# An antibody Fv against V-type ATP synthase subunit F

The target, subunit F from a Thermoprotei archaeon: MTIVAIGSDISIESLKILGARVLLVKDIENKDELAQIYSTILDSRAVIIEEELYKVVSNDLENILSTMSRPPLLIVVPNFKKPETDRLKELHERISLAIGVKLKWSK

The starting Fv: VH: EVQLQESGPGLVQPSQSLSITCTVSGFTDTNTIDHWVRQSPGKGLEWLGVIYAQGYPIYNAAFISRLSISKDNSKSQVFFKMNSLQTNDTAIYFCVRKVGNRPDIAYWGQGTLVTVSA VL: DVLMTQTPLSLPVSLGDQASISCRSSQTLLNGRGENILEWYLQKPGQSPKLLIYKGSNRASGVPDRFSGSGSGTDFTLKISRVEAADLGVYYCFQLTAFPPTFGGGTKLEIK

In silico complex, binder last:
């Protein structure tokens, strides 16, 4: 399963540990970056997206995805400002619940 | 009352470009999904592309090399451009507005006939 | 591309008859939520198509209840319980589940 993580802060790069490809968005109002967000989501099987970015794109994204027979699984997460071990565990649990696969998390 | 009106050139010579403007009136919802469809005797109804509210287009792969869809929300206009027309591009061209969360409605323009003839 | 096959191509009827039009797709039209993204349109002579049925079985706003849609997956039917003169024209099915969206070839409903 290919996972893509989309966020506005460099801390989203920590999700590469999960095997996710990362898209860092610098300016959500830039049309080229918006186009990249949509094309990336459409090419993916599962997408983790920062809540504040999702709010901007949600109407159009819902309109695109709602007709698809095999839309990507979309996981909306809180703003991710800085990677820390506890935050990584929280994200792992949210992703595990959303995709229905229990990830093992070591202490 | 919602109205869509296509404005196009009517007659076009082969290899030239087609530009059509769809002007929408009587509409206030911003959650717009604007499709372009054409109708010809030989191929029936063909979907050409769509543009979403924030201006992201998706094109039919058969036309993607010569098709451009854009919009100006402040003027309530959607623009259709197709390059390198041939005689088999002769058709009635429609703009169609759908609304997110309203699958029960679809607004069609009256269509504009485009004839491609040497 | 998803092929949409309509039968019959022409359907002659008398006013007051029941009419039935079939649409078959080359692949399932169910979206990820289990909904059939299939529409039915009526195009009267000299007019643009008008939406009759959305999501396989739901009537669009203002459409009389003598129109009904049924079916799922790949096989869909539009029924008209009592044909009126206003119902004459060409009926099209249309799928939006897969890109590019595609139309059926049409069924002409006409007076015998």
């Amino acid at each position: 399963m290919t996972i893509v993580a989309i966020g506005s802060d460099i801390s989203i790069e920590s999700l590469k540990i999960l095997g996710a490809r990362v898209l860092l968005v610098k300016d959500i109002e830039n049309k080229d970056e918006l186009a990249q967000i949509y094309s990336t989501i459409l090419d993916s099987r599962a997408v983790i997206i920062e809540e504040e970015l999702y709010k901007v794109v949600s109407n159009d994204l819902e309109n695109i995805l709602s007709t698809m027979s095999r839309p990507p699984l979309l996981i909306v997460v809180p703003n991710f400002k800085k990677p820390e071990t506890d935050r990584l565990k929280e994200l792992h649990e949210r992703i595990s619940l959303a995709i229905g696969v229990k990830l093992k998390w070591s202490k | 009352e919602v109205q869509l009106q296509e404005s196009g050139p009517g007659l076009v010579q082969p290899s030239q470009s087609l530009s059509i403007t769809c002007t929408v009136s009587g509409f206030t919802d911003t959650n717009t999904i604007d499709h372009w469809v054409r109708q010809s005797p030989g191929k029936g109804l063909e979907w050409l592309g769509v543009i979403y509210a924030q201006g992201y287009p998706i094109y039919n792969a058969a036309f993607i090399s010569r098709l451009s869809i854009s919009k100006d929300n402040s003027k309530s206009q959607v623009f259709f451009k197709m390059n390198s027309l041939q005689t088999n591009d002769t058709a009635i061209y429609f703009c169609v507005r759908k609304v997110g969360n309203r699958p029960d409605i679809a607004y069609w323009g009256q269509g504009t006939l485009v004839t491609v003839s040497a | 591309d998803v092929l949409m096959t309509q039968t019959p191509l022409s359907l002659p009827v008398s006013l007051g008859d029941q009419a039935s039009i079939s649409c078959r797709s080359s692949q399932t039209l169910l979206n990820g939520r289990g909904e059939n993204i299939l529409e039915w349109y009526l195009q009267k002579p000299g007019q643009s198509p008008k939406l009759l049925i959305y999501k396989g079985s739901n009537r669009a706003s203002g459409v009389p209840d003598r129109f009904s849609g049924s079916g799922s997956g790949t096989d869909f039917t539009l029924k008209i319980s009592r044909v009126e003169a206003a119902d004459l024209g060409v009926y099209y099915c249309f799928q939006l589940t897969a890109f590019p969206p595609t139309f059926g070839g049409g069924t002409k409903l006409e007076i015998k």

The site is mostly helical, spanning target residues L34 to L42 and V56 to S66, and continues into a loop from T67 to P71. The antibody's heavy chain (HC) meets the helices, while its light chain (LC) covers the end of the second helix and the loop. Numbering is sequential along each chain, and residues without HC or LC belong to the target.

All structures and outcomes here are computed, and no affinity has been measured. Each step mutates the reference, meaning the best design so far.

## Step 1: HC Y56→L / LC T97→W

The model suggests that HC Y56→L / LC T97→W greatly loosens binding. In the reference, HC Y56 lies against A35, Y38 and I64, and LC T97 touches S69. The variant has no reliable pose, so we cannot tell whether the lost ring or the bulky tryptophan is responsible.

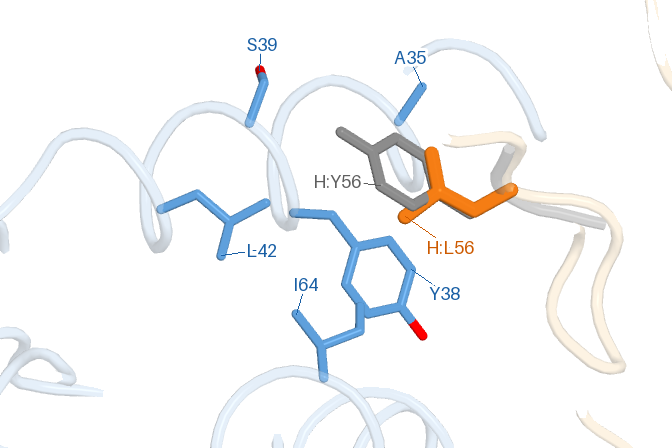
HC Y56→L overlaid on the reference pose near A35, Y38 and I64, with the old side chain gray, the new one orange and target residues blue. In every panel, a dashed line is a polar contact in that particular model; only those that persist from model to model count as bonds in the text.

## Step 2: HC N31→Y / LC I37→T / LC T97→L

The predicted takeaway for these three mutations is that binding deteriorates sharply. They replace the residues that hydrogen-bond to N63, pack against T67 and touch S69, respectively. The model cannot place the variant with confidence, and no single mutation can be blamed.

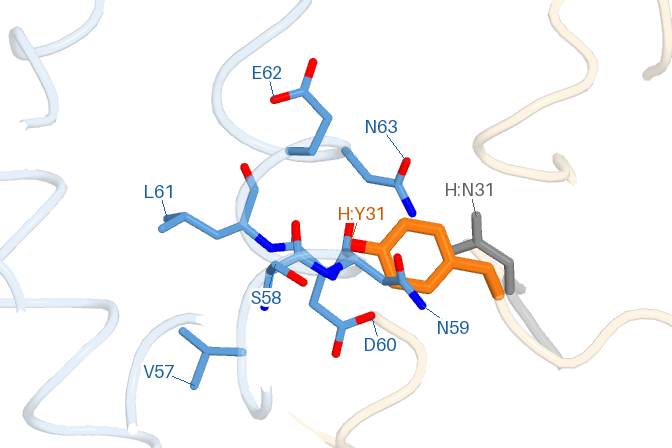
HC N31→Y overlaid on the reference pose near N59, D60 and N63.

## Step 3: HC N31→M

The HC N31→M variant is predicted to bind far worse, with no dependable pose. Methionine lacks the amide that hydrogen-bonds to N63. This position probably needs a compact polar group, which would also fit the tyrosine result in step 2.

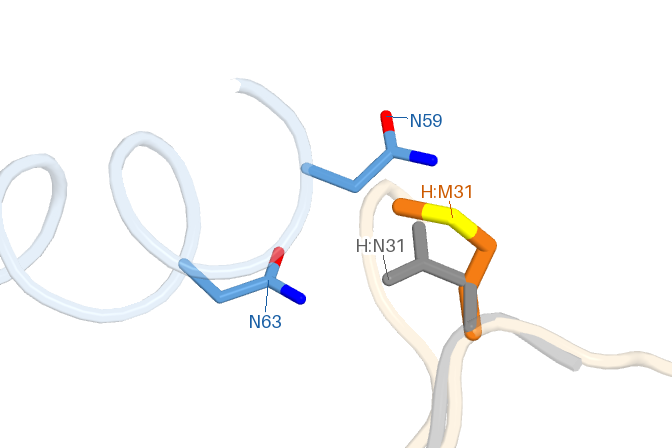
HC N31→M overlaid on the reference pose beside N59 and N63.

## Step 4: HC G100→L

Relative to the reference, HC G100→L makes the modeled interaction much weaker. This CDR-H3 glycine only grazes N63, yet leucine leaves the pose uncertain. There may be no room for a large side chain, or the loop may need glycine's backbone flexibility.

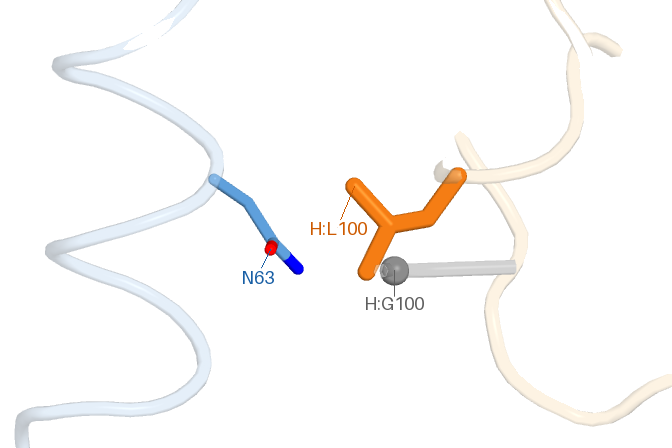
HC G100→L beside N63.

## Step 5: HC A53→R / HC Q54→L

The model's guess is that HC A53→R / HC Q54→L strengthens binding. HC Q54 gives up hydrogen bonds to Y38 and the backbone of V56, and the leucine packs against V56, V57 and D60. Both positions keep their backbone hydrogen bonds to D60, and the arginine adds no contact.

Covering the two valines with a hydrophobic side chain is a plausible explanation, although the mutations are not separated here. Both carry forward in the new reference.

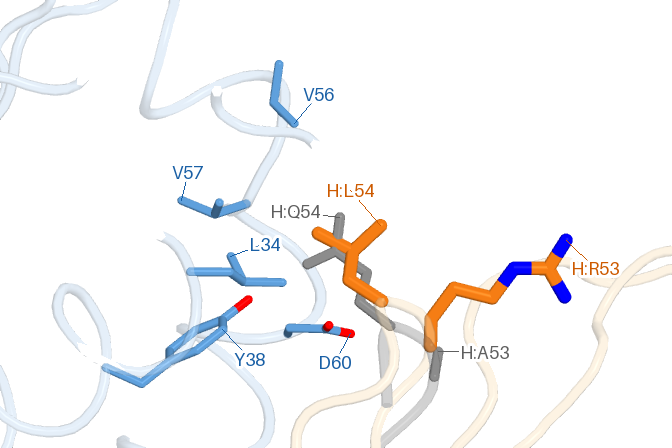
HC A53→R / HC Q54→L near Y38, V56, V57 and D60.

## Step 6: LC L96→W

Once LC L96→W is introduced, predicted binding is neither tighter nor weaker. Tryptophan rests on T67 as leucine does, so the larger ring finds no new partner. Elsewhere, HC Y56 gains a contact with L42. The reference stands.

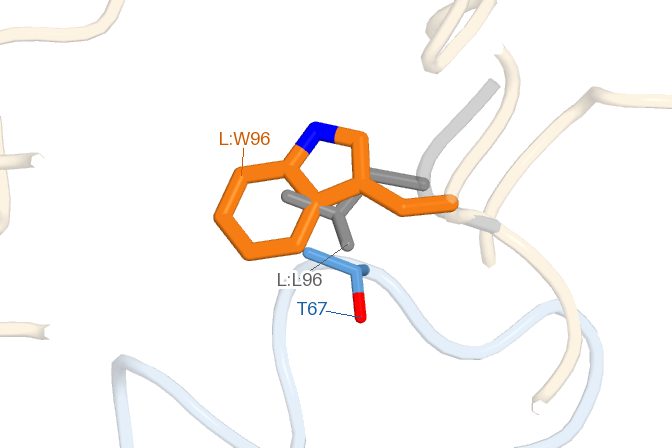
LC L96→W beside T67.

## Step 7: HC L54→M / LC T97→V

The modeled complex suggests that HC L54→M / LC T97→V leaves binding about the same. Methionine keeps the D60 contacts but loses the valines, while LC V97 only brushes T67, M68 and S69. The contacts do not explain why these losses cost so little. Neither mutation is kept.

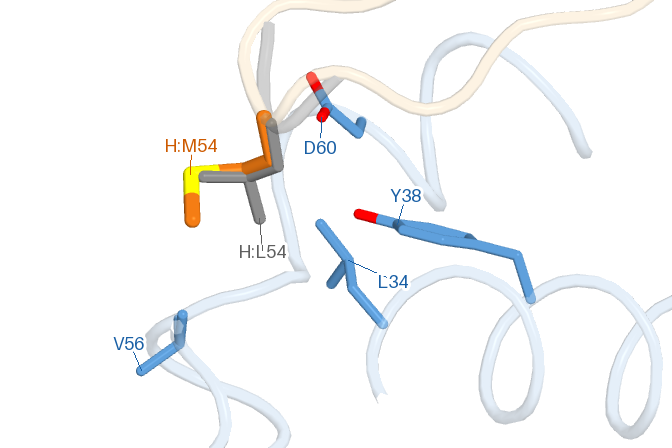
HC L54→M near L34, V56 and D60, with the reference overlaid on the new pose.

## Step 8: HC L54→D

The takeaway for HC L54→D is a steep fall in predicted binding, with no trustworthy pose. Aspartate would put a negative charge next to D60, where leucine covers V56 and V57. Repulsion and the cost of burying a charge probably explain why it fares so much worse than neutral glutamine, leucine or methionine.

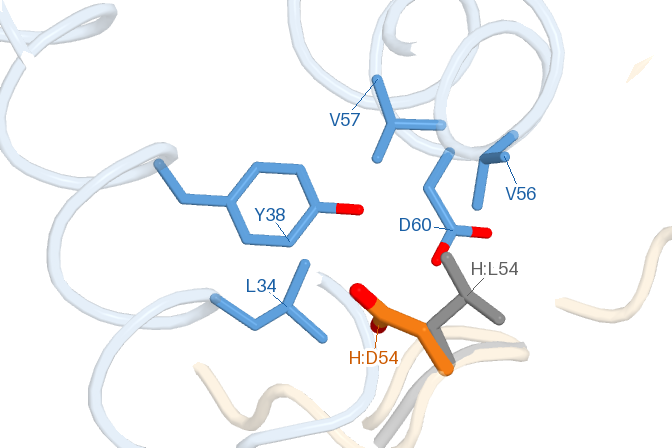
HC L54→D overlaid on the reference pose near V56, V57 and D60.

## Step 9: HC G55→R / HC G100→F

The HC G55→R / HC G100→F variant probably binds far worse, according to the model, which finds no convincing pose. HC G55 has no steady target contact, and HC G100 just reaches N63. Step 4 makes the phenylalanine a suspect, but the arginine may contribute too.

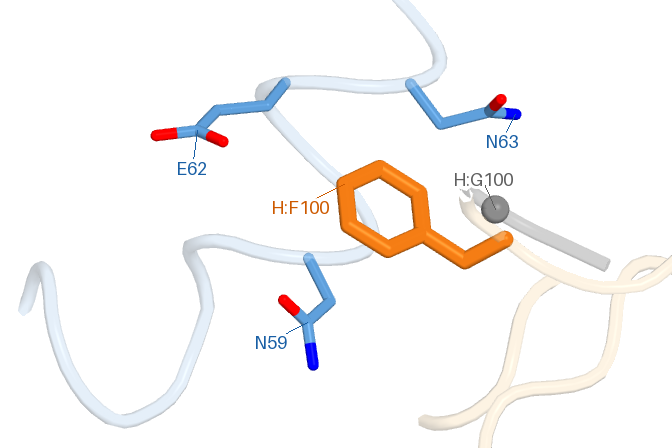
HC G100→F near N59, E62 and N63.

## Step 10: HC Y56→V

Relative to the reference, HC Y56→V makes the predicted interaction stronger. Valine keeps A35 and Y38 and trades I64 for L34, while HC N31 loses a contact with N59. A compact hydrophobic group appears to suit this helix face, so the ring is not essential. This variant becomes the reference.

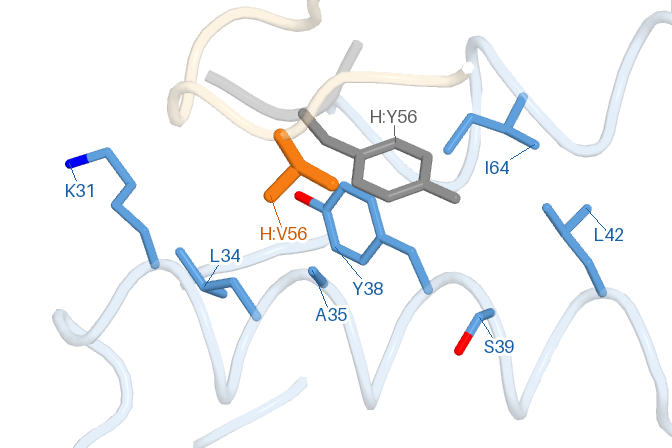
HC Y56→V among L34, A35, Y38 and I64.

## Step 11: HC Y52→G / HC G100→I

The computed expectation is that HC Y52→G / HC G100→I weakens binding severely. The first mutation removes a ring that spans D60, N63 and I64, and the second again adds bulk beside N63. No pose is reliable, and either change could account for that.

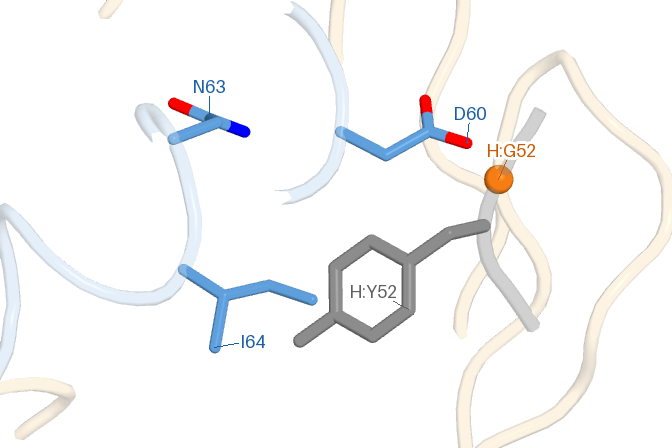
HC Y52→G near D60, N63 and I64.

## Step 12: LC G32→M

With LC G32→M introduced, the Fv is predicted to bind about as tightly as before. The backbone-to-backbone hydrogen bond with M68 survives, and methionine reaches P71. Elsewhere, HC N31 gains a hydrogen bond to N59, and LC T97 loses S69. This position seems to have room for a side chain, but the mutation is not kept.

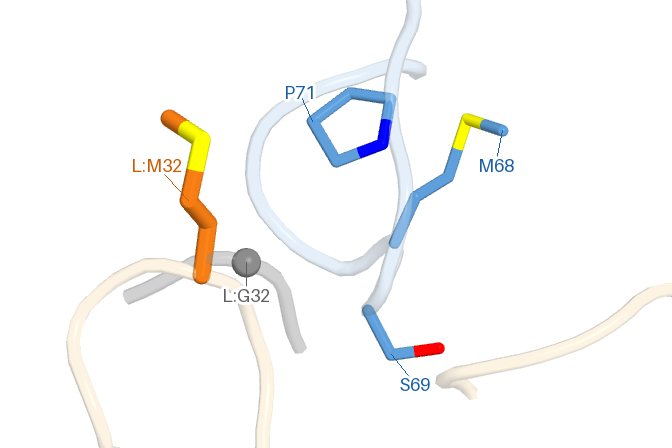
LC G32→M beside M68, S69 and P71.

## Step 13: HC G55→Y / LC I37→T

The modeled complex suggests that HC G55→Y / LC I37→T loosens binding considerably. Tyrosine packs against the target's K31, which glycine hardly reaches. Threonine keeps isoleucine's contact with T67, and LC L96 now packs there too. These contacts do not explain the drop, and neither mutation is tested alone.

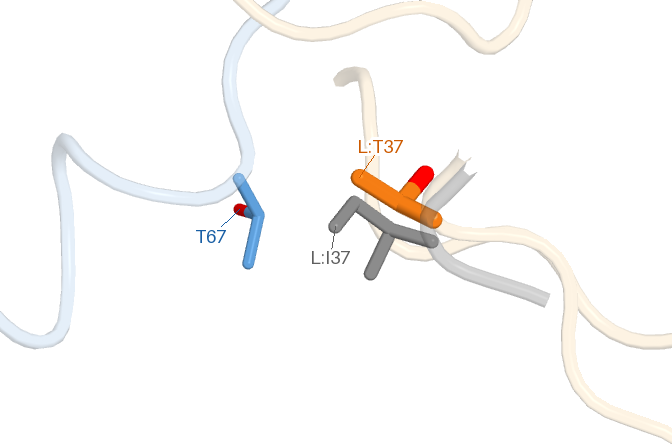
LC I37→T beside T67.

## Step 14: HC R53→A / HC V56→Y / LC G32→Y

The prediction for these three mutations is that binding improves. The two HC changes restore the starting residues. HC A53 keeps the backbone hydrogen bond to D60, and HC Y56 covers A35 and Y38, reaching L42 in place of L34. LC Y32 retains the M68 backbone bond and adds packing against S66 and P71. Elsewhere, HC N31 regains N59, and LC T97 loses S69.

Aromatic rings often pack well against proline, so LC Y32 is a plausible contributor, though its effect is not isolated. All three carry forward.

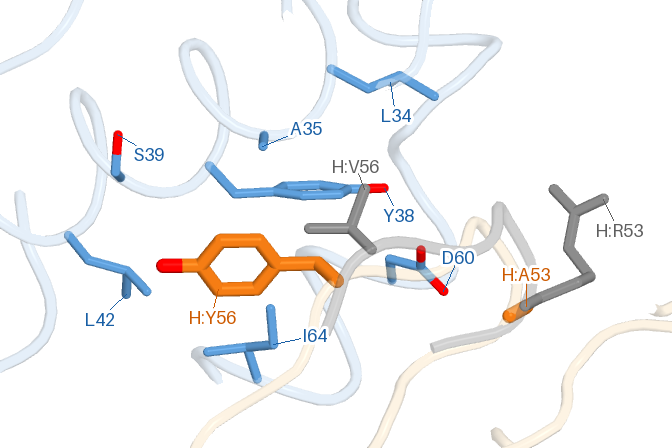
HC R53→A / HC V56→Y near A35, Y38, L42 and D60.

## Step 15: HC L54→G / LC Y32→H

The HC L54→G / LC Y32→H variant is expected to bind much worse. Glycine keeps the backbone bond to D60 but loses all packing against L34, V56, V57 and D60. Histidine preserves tyrosine's contacts and adds a hydrogen bond to the M68 backbone. Elsewhere, HC Y56 gains I64, and HC N31 loses N59. The uncovered hydrophobic patch is the likelier cause, although the mutations are tested together.

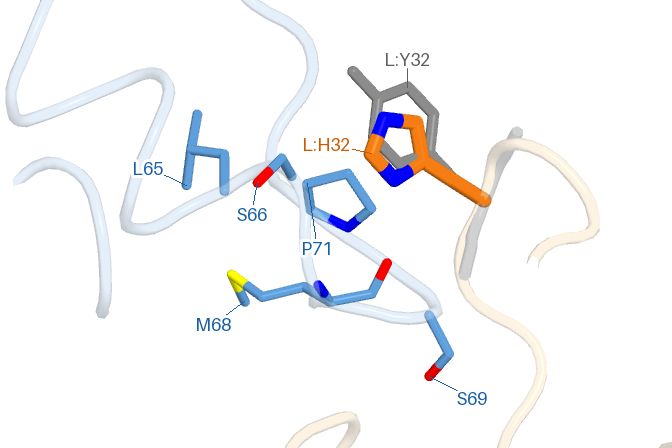
LC Y32→H near S66, M68 and P71.

## The overall best design

The best design comes from step 14: VH: EVQLQESGPGLVQPSQSLSITCTVSGFTDTNTIDHWVRQSPGKGLEWLGVIYALGYPIYNAAFISRLSISKDNSKSQVFFKMNSLQTNDTAIYFCVRKVGNRPDIAYWGQGTLVTVSA VL: DVLMTQTPLSLPVSLGDQASISCRSSQTLLNYRGENILEWYLQKPGQSPKLLIYKGSNRASGVPDRFSGSGSGTDFTLKISRVEAADLGVYYCFQLTAFPPTFGGGTKLEIK

It differs from the start only by HC Q54→L / LC G32→Y. Its modeled interface is confident, and its predicted binding is far better than the starting design's.

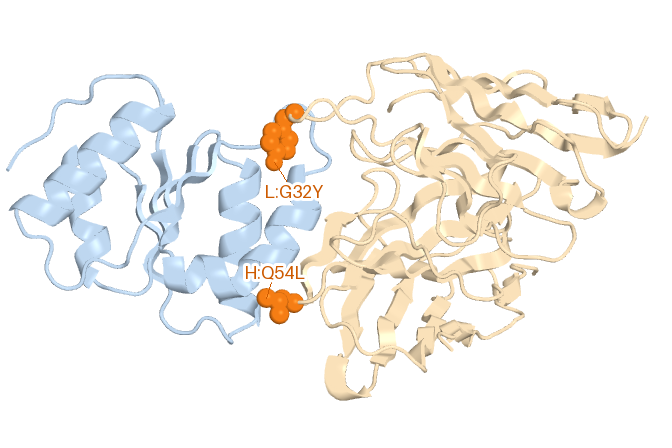
The final complex, with the target pale blue, the binder pale orange and the side chains that differ from the start as orange spheres.

## What this target wants

On the helices, the predictions favor a hydrophobic side chain at HC 54, with leucine covering L34, V56 and V57 while the backbone of HC 53 and HC 54 hydrogen-bonds to D60. HC 56 can meet A35 and Y38 with either valine or tyrosine. Around N63, the best design keeps the hydrogen bond from HC N31 and the packing of HC I33 and HC Y52.

On the loop side, the favored design has tyrosine at LC 32, against S66 and P71, with its backbone bonded to M68. LC N31, LC I37 and LC L96 hold T67, and LC R33 forms a salt bridge with E62.

The predictions argue against aspartate at HC 54, replacing the amide at HC 31 with a larger hydrophobic group, and bulk at HC 100. Glycine at HC 52 or HC 54, large residues at HC 55 and threonine at LC 37 also warrant caution, though each appears only alongside other mutations.